The site on this target, a DNA transformation protein from Chelatococcus, poses a problem of mixed chemistry. Its largely helical surface sets alanine, leucine, methionine and phenylalanine beside acidic and basic side chains. A binder, here a nanobody, has to cover the greasy parts without stranding the charges. Every structure and outcome below is computed, and no binding has been measured.

Target sequence: MRDADDIAELFAPFRPVGIRRMFGGLGIYAEGKMFALAVDGEVYLKTDAAFAEALGHLGSRPFAYARKDGRVVTLSYWLLPDAAYDEPDMLADLSARALSIAGARP

Starting nanobody: EVQLVESGGGVVQPGGSLRLSCVASRITLSNNIMAWYRQTPGNQRDWLATILNRRFSFYADSVKGRFTVSRDNAKNTVYLQMNSLRPEDTALYYCRDFDHGYWGQGTLVTVSS

Backbone model:
């Protein structure tokens, strides 16, 4: 998954998404809120602690990157499970949860 | 106060079946992520099954094909159907509401010959 067209196609079972360039990747939006991001060909969904735990049971992991000083930063975005790429209902369900979490933040 | 109450546990022979129920009070379970866990003495709670917002569900390998999680929104209840039970399924079974982080008190399942 590498460009805006591929991402729009991926999320079609959920809804049309907005896509914006950001440092290191693409931000993925619905209802004016970033609920997912794409970096290095991988997609990550916005999480809270509970959703992250559920995704961990599917083999997901948090997005992390190294700063210039070598420290590792992790974000509250977790890897879209591989199964979701082939399961439109799963993709839609997970995306709806990620959007709900993004919308809960003031 | 929000409560999750599990029921349906009991003693069953190997190969038998049980259906556990998890009923919530003071919250609606519709669209909540709900999961089942089990625990044996001296061990951490093991995750078994999760049902997502709508109907998608997924399972730990140890129970896949034998256990089924389901939801009845009209009864504010989540179920765990357990088939082909084995002695190693003996445990205290818990439901969990991921949206609010609540746990039930558990229902005991004993599988013995």

Residues are numbered sequentially along each chain, not by an antibody scheme. Each candidate is one mutation of the working design, the best nanobody so far, and is compared with it.

## Candidate 1: Asn53 to Asp

In the prediction, Asn53 to Asp appears to be neutral. This CDR2 asparagine rests against target Asp93, with a backbone hydrogen bond between them. Aspartate instead forms a salt bridge with target Arg97, plausibly an even trade. The working design is unchanged.

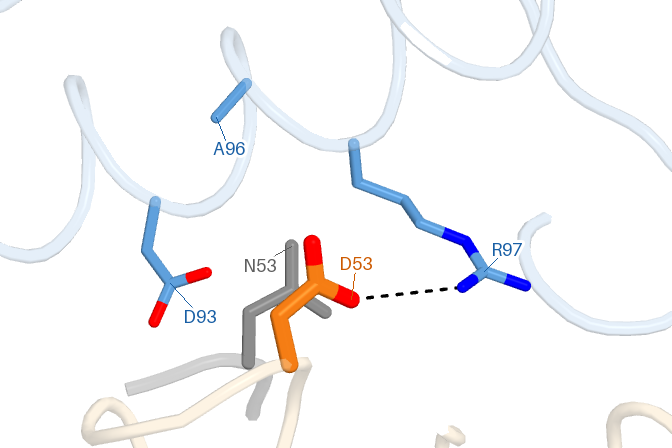
Asn53 to Asp near target Asp93, Ala96 and Arg97, with the old side chain gray, the new one orange and target residues blue. Here and below, any dashes link polar atoms that lie close in one sampled model; the text goes by what most predictions agree on, which may be fewer bonds.

## Candidate 2: Ile33 to Val

In the Ile33 to Val variant, predicted recognition of the target is far poorer. Ile33, in CDR1, packs against target Phe51 and Arg97. Valine is only one carbon smaller, yet the complex cannot be modelled reliably, which suggests that the fit here is exacting. Ile33 stays.

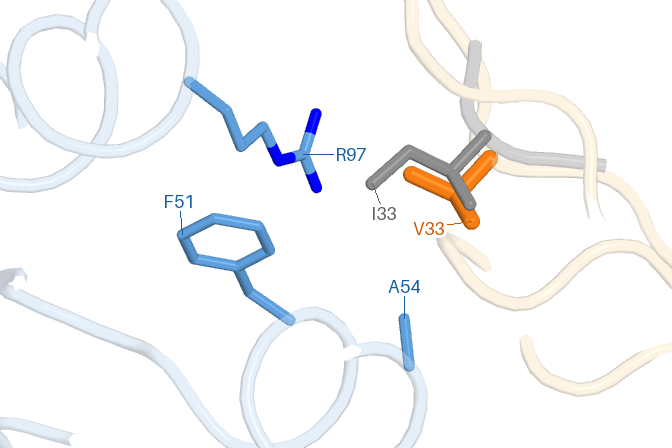
Ile33 to Val beside target Phe51, Ala54 and Arg97.

## Candidate 3: Leu52 to Lys

Leu52 to Lys, in CDR2, is predicted to disfavor binding. Leucine lies against target Asp93, which might seem a natural partner for lysine, but the variant finds no trustworthy placement. The position may need a nonpolar side chain more than a complementary charge. Leu52 stays.

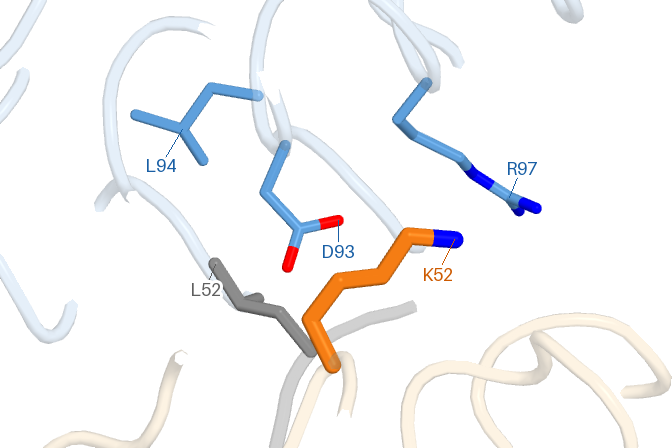
Leu52 to Lys, laid onto the earlier design's pose, with target Asp93, Leu94 and Arg97.

## Candidate 4: Asn53 to Ile

Predicted affinity after Asn53 to Ile is roughly maintained. Isoleucine leaves target Asp93 to lean on target Ala96 and Arg97. Meanwhile, binder Arg55 gains a salt bridge to target Asp89 and a backbone hydrogen bond to Asp93, perhaps compensating. The mutation is not kept.

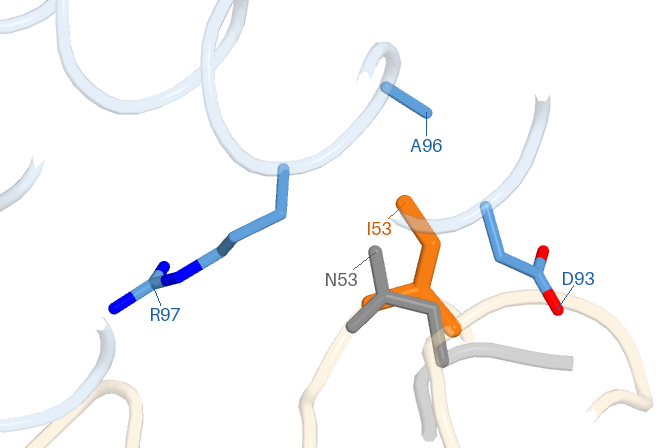
Asn53 to Ile near target Asp93, Ala96 and Arg97.

## Candidate 5: Phe98 to Leu

With Phe98 to Leu in place, modelled binding rises. Both versions of this CDR3 residue touch target Ala50, Glu53 and Ala54, so the contacts do not explain the gain. A smaller, more flexible hydrophobe may settle more easily against these alanines. Leu98 enters the working design.

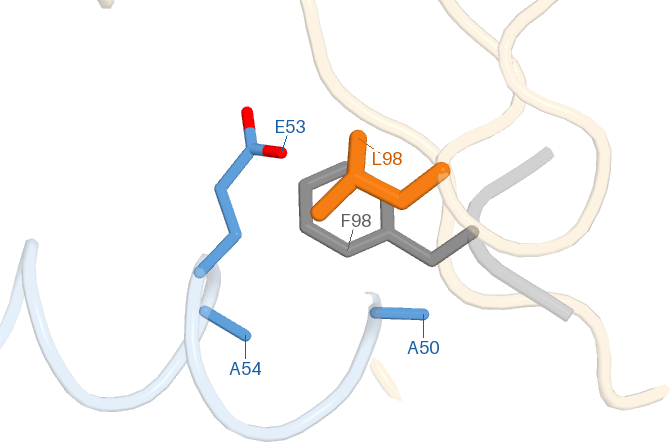
Phe98 to Leu against target Ala50, Glu53 and Ala54.

## Candidate 6: Leu52 to Asn

For Leu52 to Asn, the computed effect is strongly unfavorable. Leucine now only grazes target Phe51 and Leu94, yet replacing it leaves no dependable model of the complex. Asparagine is similar in size but polar, so, as with lysine, the likely problem is a water-loving group in a greasy spot. Leu52 stays.

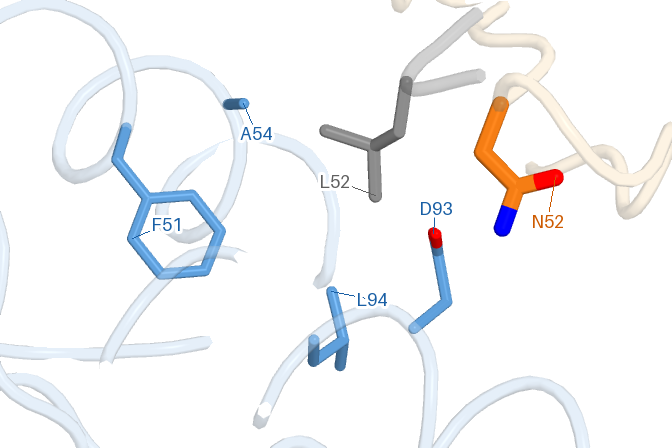
Leu52 to Asn near target Phe51, Ala54, Asp93 and Leu94.

## Candidate 7: Asn53 to Leu

Asn53 to Leu appears to make little difference to predicted binding. Asparagine, now only brushing target Asp93, gives way to a leucine resting on target Arg97, while binder Arg55 loses a salt bridge to Asp93. Again, reaching Arg97 from here brings no net benefit, and the mutation is dropped.

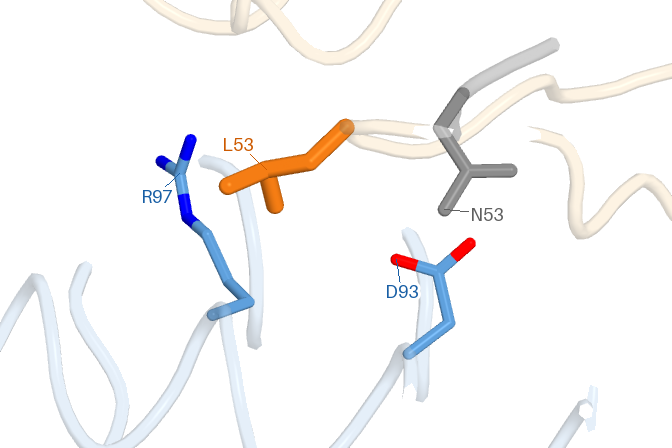
Asn53 to Leu between target Asp93 and Arg97.

## Candidate 8: Asn53 to Ser

In the Asn53 to Ser variant, predicted recognition improves. Serine turns a glancing contact with target Asp93 into a hydrogen bond, and binder Leu52 now packs against target Leu94. A small hydroxyl side chain suits a carboxylate partner and may let the loop sit closer. Ser53 joins Leu98 in the working design.

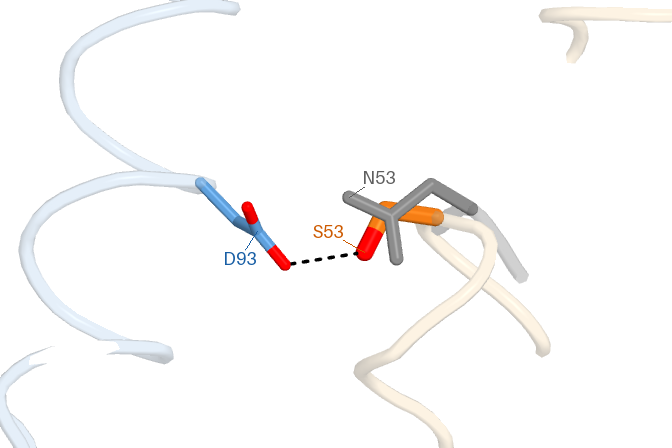
Asn53 to Ser next to target Asp93.

## Candidate 9: Phe58 to Leu

Phe58 to Leu, in CDR2, disfavors binding in the model. The ring spans target Ala54, His57 and Leu58, whereas leucine reaches only the last. Binder Phe56 picks up contacts with target Asp89 and Asp93, but these apparently cannot replace the lost coverage. Phe58 stays.

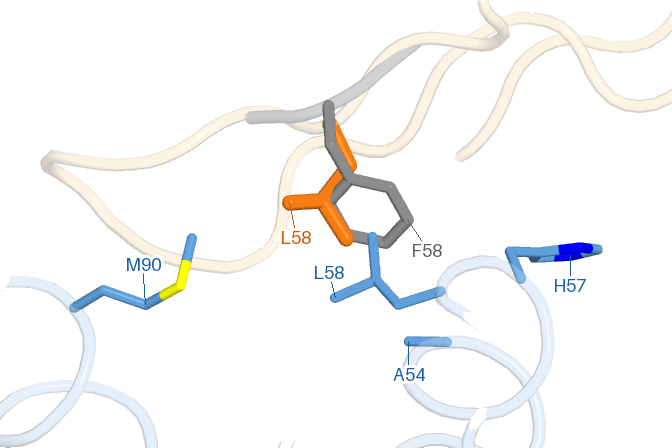
Phe58 to Leu facing target Ala54, His57, Leu58 and Met90.

## Candidate 10: Phe56 to Val

Predicted affinity after Phe56 to Val increases. This CDR2 phenylalanine touches target Leu58, Met90 and Leu94, while valine keeps Met90 and adds Asp93. Elsewhere, binder Tyr37 gains packing against target His57, and binder Leu52 against target Asp93. Removing bulk may let the neighboring surfaces close together. Val56 is carried forward with Ser53 and Leu98.

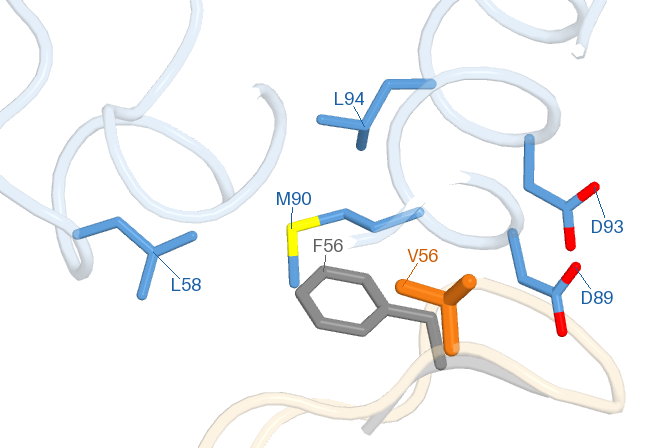
Phe56 to Val among target Leu58, Asp89, Met90, Asp93 and Leu94.

## Candidate 11: Leu52 to Phe

With Leu52 to Phe in place, modelled binding stays about level. The ring keeps leucine's contacts with target Phe51, Asp93 and Leu94 and adds Arg97. However, binder Asn31 loses its backbone hydrogen bond to Arg97, and binder Ile33 and Phe58 lose touch with target Phe51 and Ala54, respectively. A larger hydrophobe seems tolerated, at its neighbors' expense. Leu52 stays.

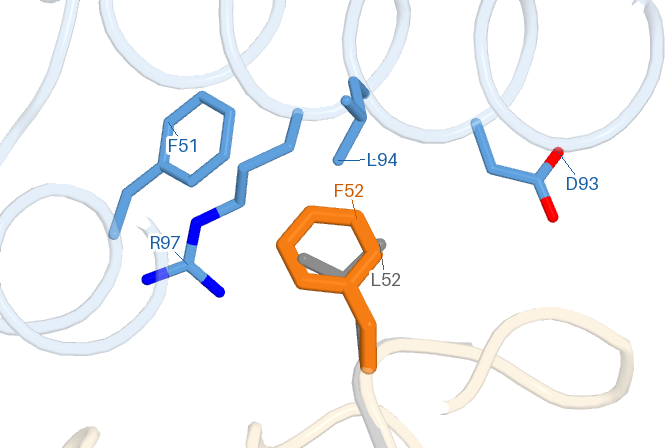
Leu52 to Phe against target Phe51, Asp93, Leu94 and Arg97.

## Candidate 12: Leu29 to Ile

For Leu29 to Ile, the computed effect is essentially neutral. Neither side chain at this CDR1 position makes lasting contact with the target, so a conservative swap probably has little to alter. It is not kept.

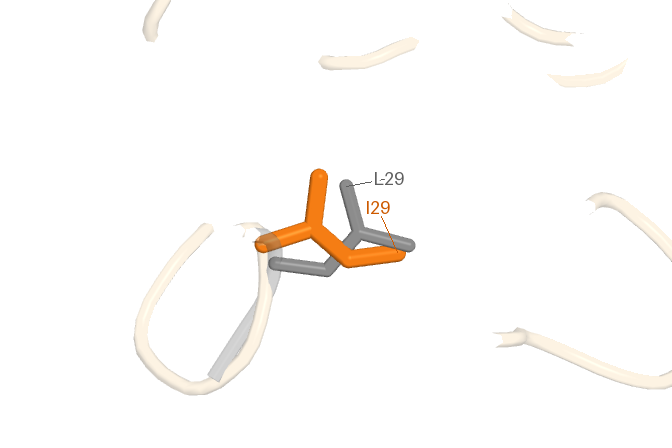
Leu29 to Ile, with no target residue close enough to draw.

## Candidate 13: Arg55 to Ser

In the prediction, Arg55 to Ser appears to compromise binding. This CDR2 arginine forms salt bridges with target Asp89 and Asp93, while the short, uncharged serine scarcely reaches Asp93. The loop's contacts shift: binder Arg54 engages Asp93 and Val56 meets Asp89, but Ser53 loses its hydrogen bond and Leu52 leaves target Phe51. Binder Asn31 also lets go of target Arg97. The arginine seems to anchor the loop as well as answer the acids, and it stays.

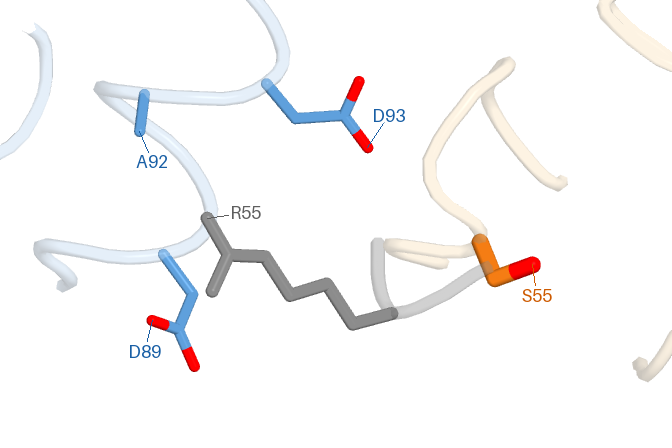
Arg55 to Ser near target Asp89, Ala92 and Asp93.

## Candidate 14: Asn32 to Asp

In the Asn32 to Asp variant, predicted recognition is about equal to that of the working design. This CDR1 asparagine just skims target Arg97, and aspartate makes no persistent contact. An opposite charge apparently adds little unless it is placed to pair up. Asn32 stays.

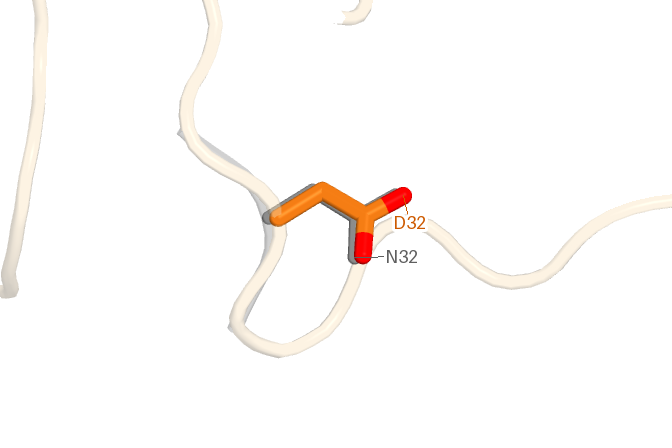
Asn32 to Asp, with no target residue near enough to show.

## Candidate 15: Phe58 to Leu

Phe58 to Leu, now alongside Val56, is predicted to disfavor binding. The ring here covers target Ala54, Leu58 and Met90, and leucine again retains only Leu58. Binder Trp47 gains contact with that same target leucine, while binder Leu52 loses target Asp93. The same result in two settings suggests that the ring's breadth matters. Phe58 stays.

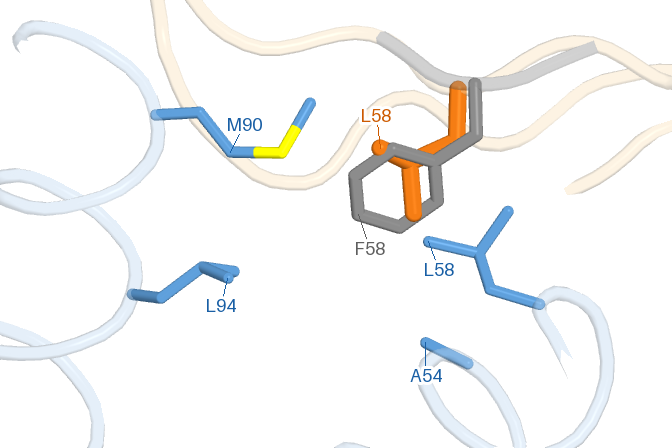
Phe58 to Leu facing target Ala54, Leu58, Met90 and Leu94.

## Candidate 16: Ile33 to Tyr

Predicted affinity after Ile33 to Tyr decreases sharply. Isoleucine nestles among target Ala50, Phe51, Ala54 and Arg97. Tyrosine hydrogen bonds to target Asp93 but gives up both alanines. Binder Leu52, Ser53 and Arg55 each lose a packing contact, although Val56 and Phe58 gain contacts. With valine also faring badly, the position seems to demand a particular size and shape. Ile33 stays.

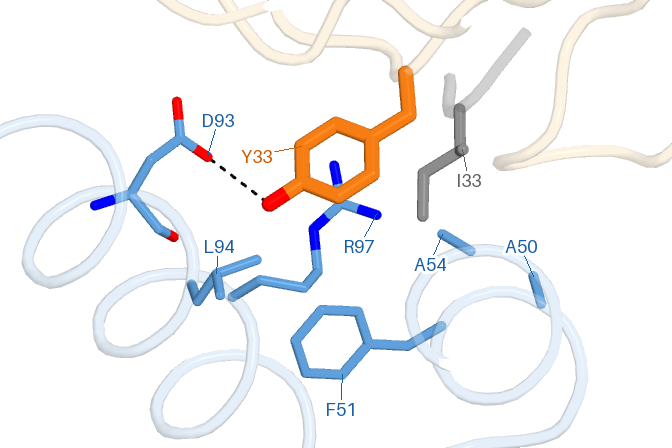
Ile33 to Tyr among target Ala50, Phe51, Ala54, Asp93, Leu94 and Arg97.

## What this target wants from a binder

The best design is candidate 10, which combines Phe98 to Leu, Asn53 to Ser and Phe56 to Val. It is predicted to bind far better than the starting nanobody, and its interface is modelled with confidence.

Final nanobody: EVQLVESGGGVVQPGGSLRLSCVASRITLSNNIMAWYRQTPGNQRDWLATILSRRVSFYADSVKGRFTVSRDNAKNTVYLQMNSLRPEDTALYYCRDLDHGYWGQGTLVTVSS

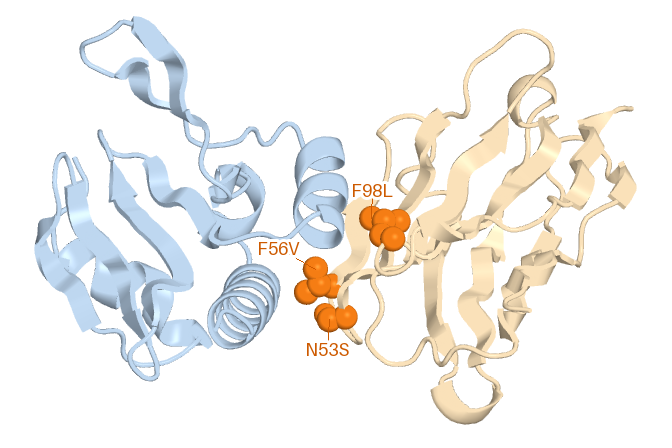
The final complex, with the target pale blue, the binder pale orange and the side chains that differ from the start as orange spheres.

The predictions favor a closely fitted hydrophobic center. On the binder, that means isoleucine at 33 against target Phe51 and the nearby alanines, leucine or phenylalanine at 52 against target Phe51 and Leu94, and a broad ring at 58 across target Ala54, Leu58 and Met90. At binder positions 56 and 98, the smaller valine and leucine are preferred to phenylalanine.

Around this center, the models favor well-placed polar partners: binder Ser53 for target Asp93, and binder Arg55 for target Asp89 and Asp93. The final model also pairs binder Arg96 with target Glu53, and binder Asp99 with target Arg97, although Asp99 lies near the like charge of target Asp48. Framework Tyr37 hydrogen bonds to target Glu53 and His57, and framework Trp47 rests on that histidine. None of these four binder positions was varied, so their importance is untested.

The computed outcomes argue against shrinking or enlarging binder Ile33, putting a polar or charged residue at 52, trading the ring at 58 for leucine, or removing the charge and reach of Arg55. Extra contact with target Arg97 from binder positions 52 or 53 brings no predicted gain, so a new contact is best judged together with what its neighbors give up.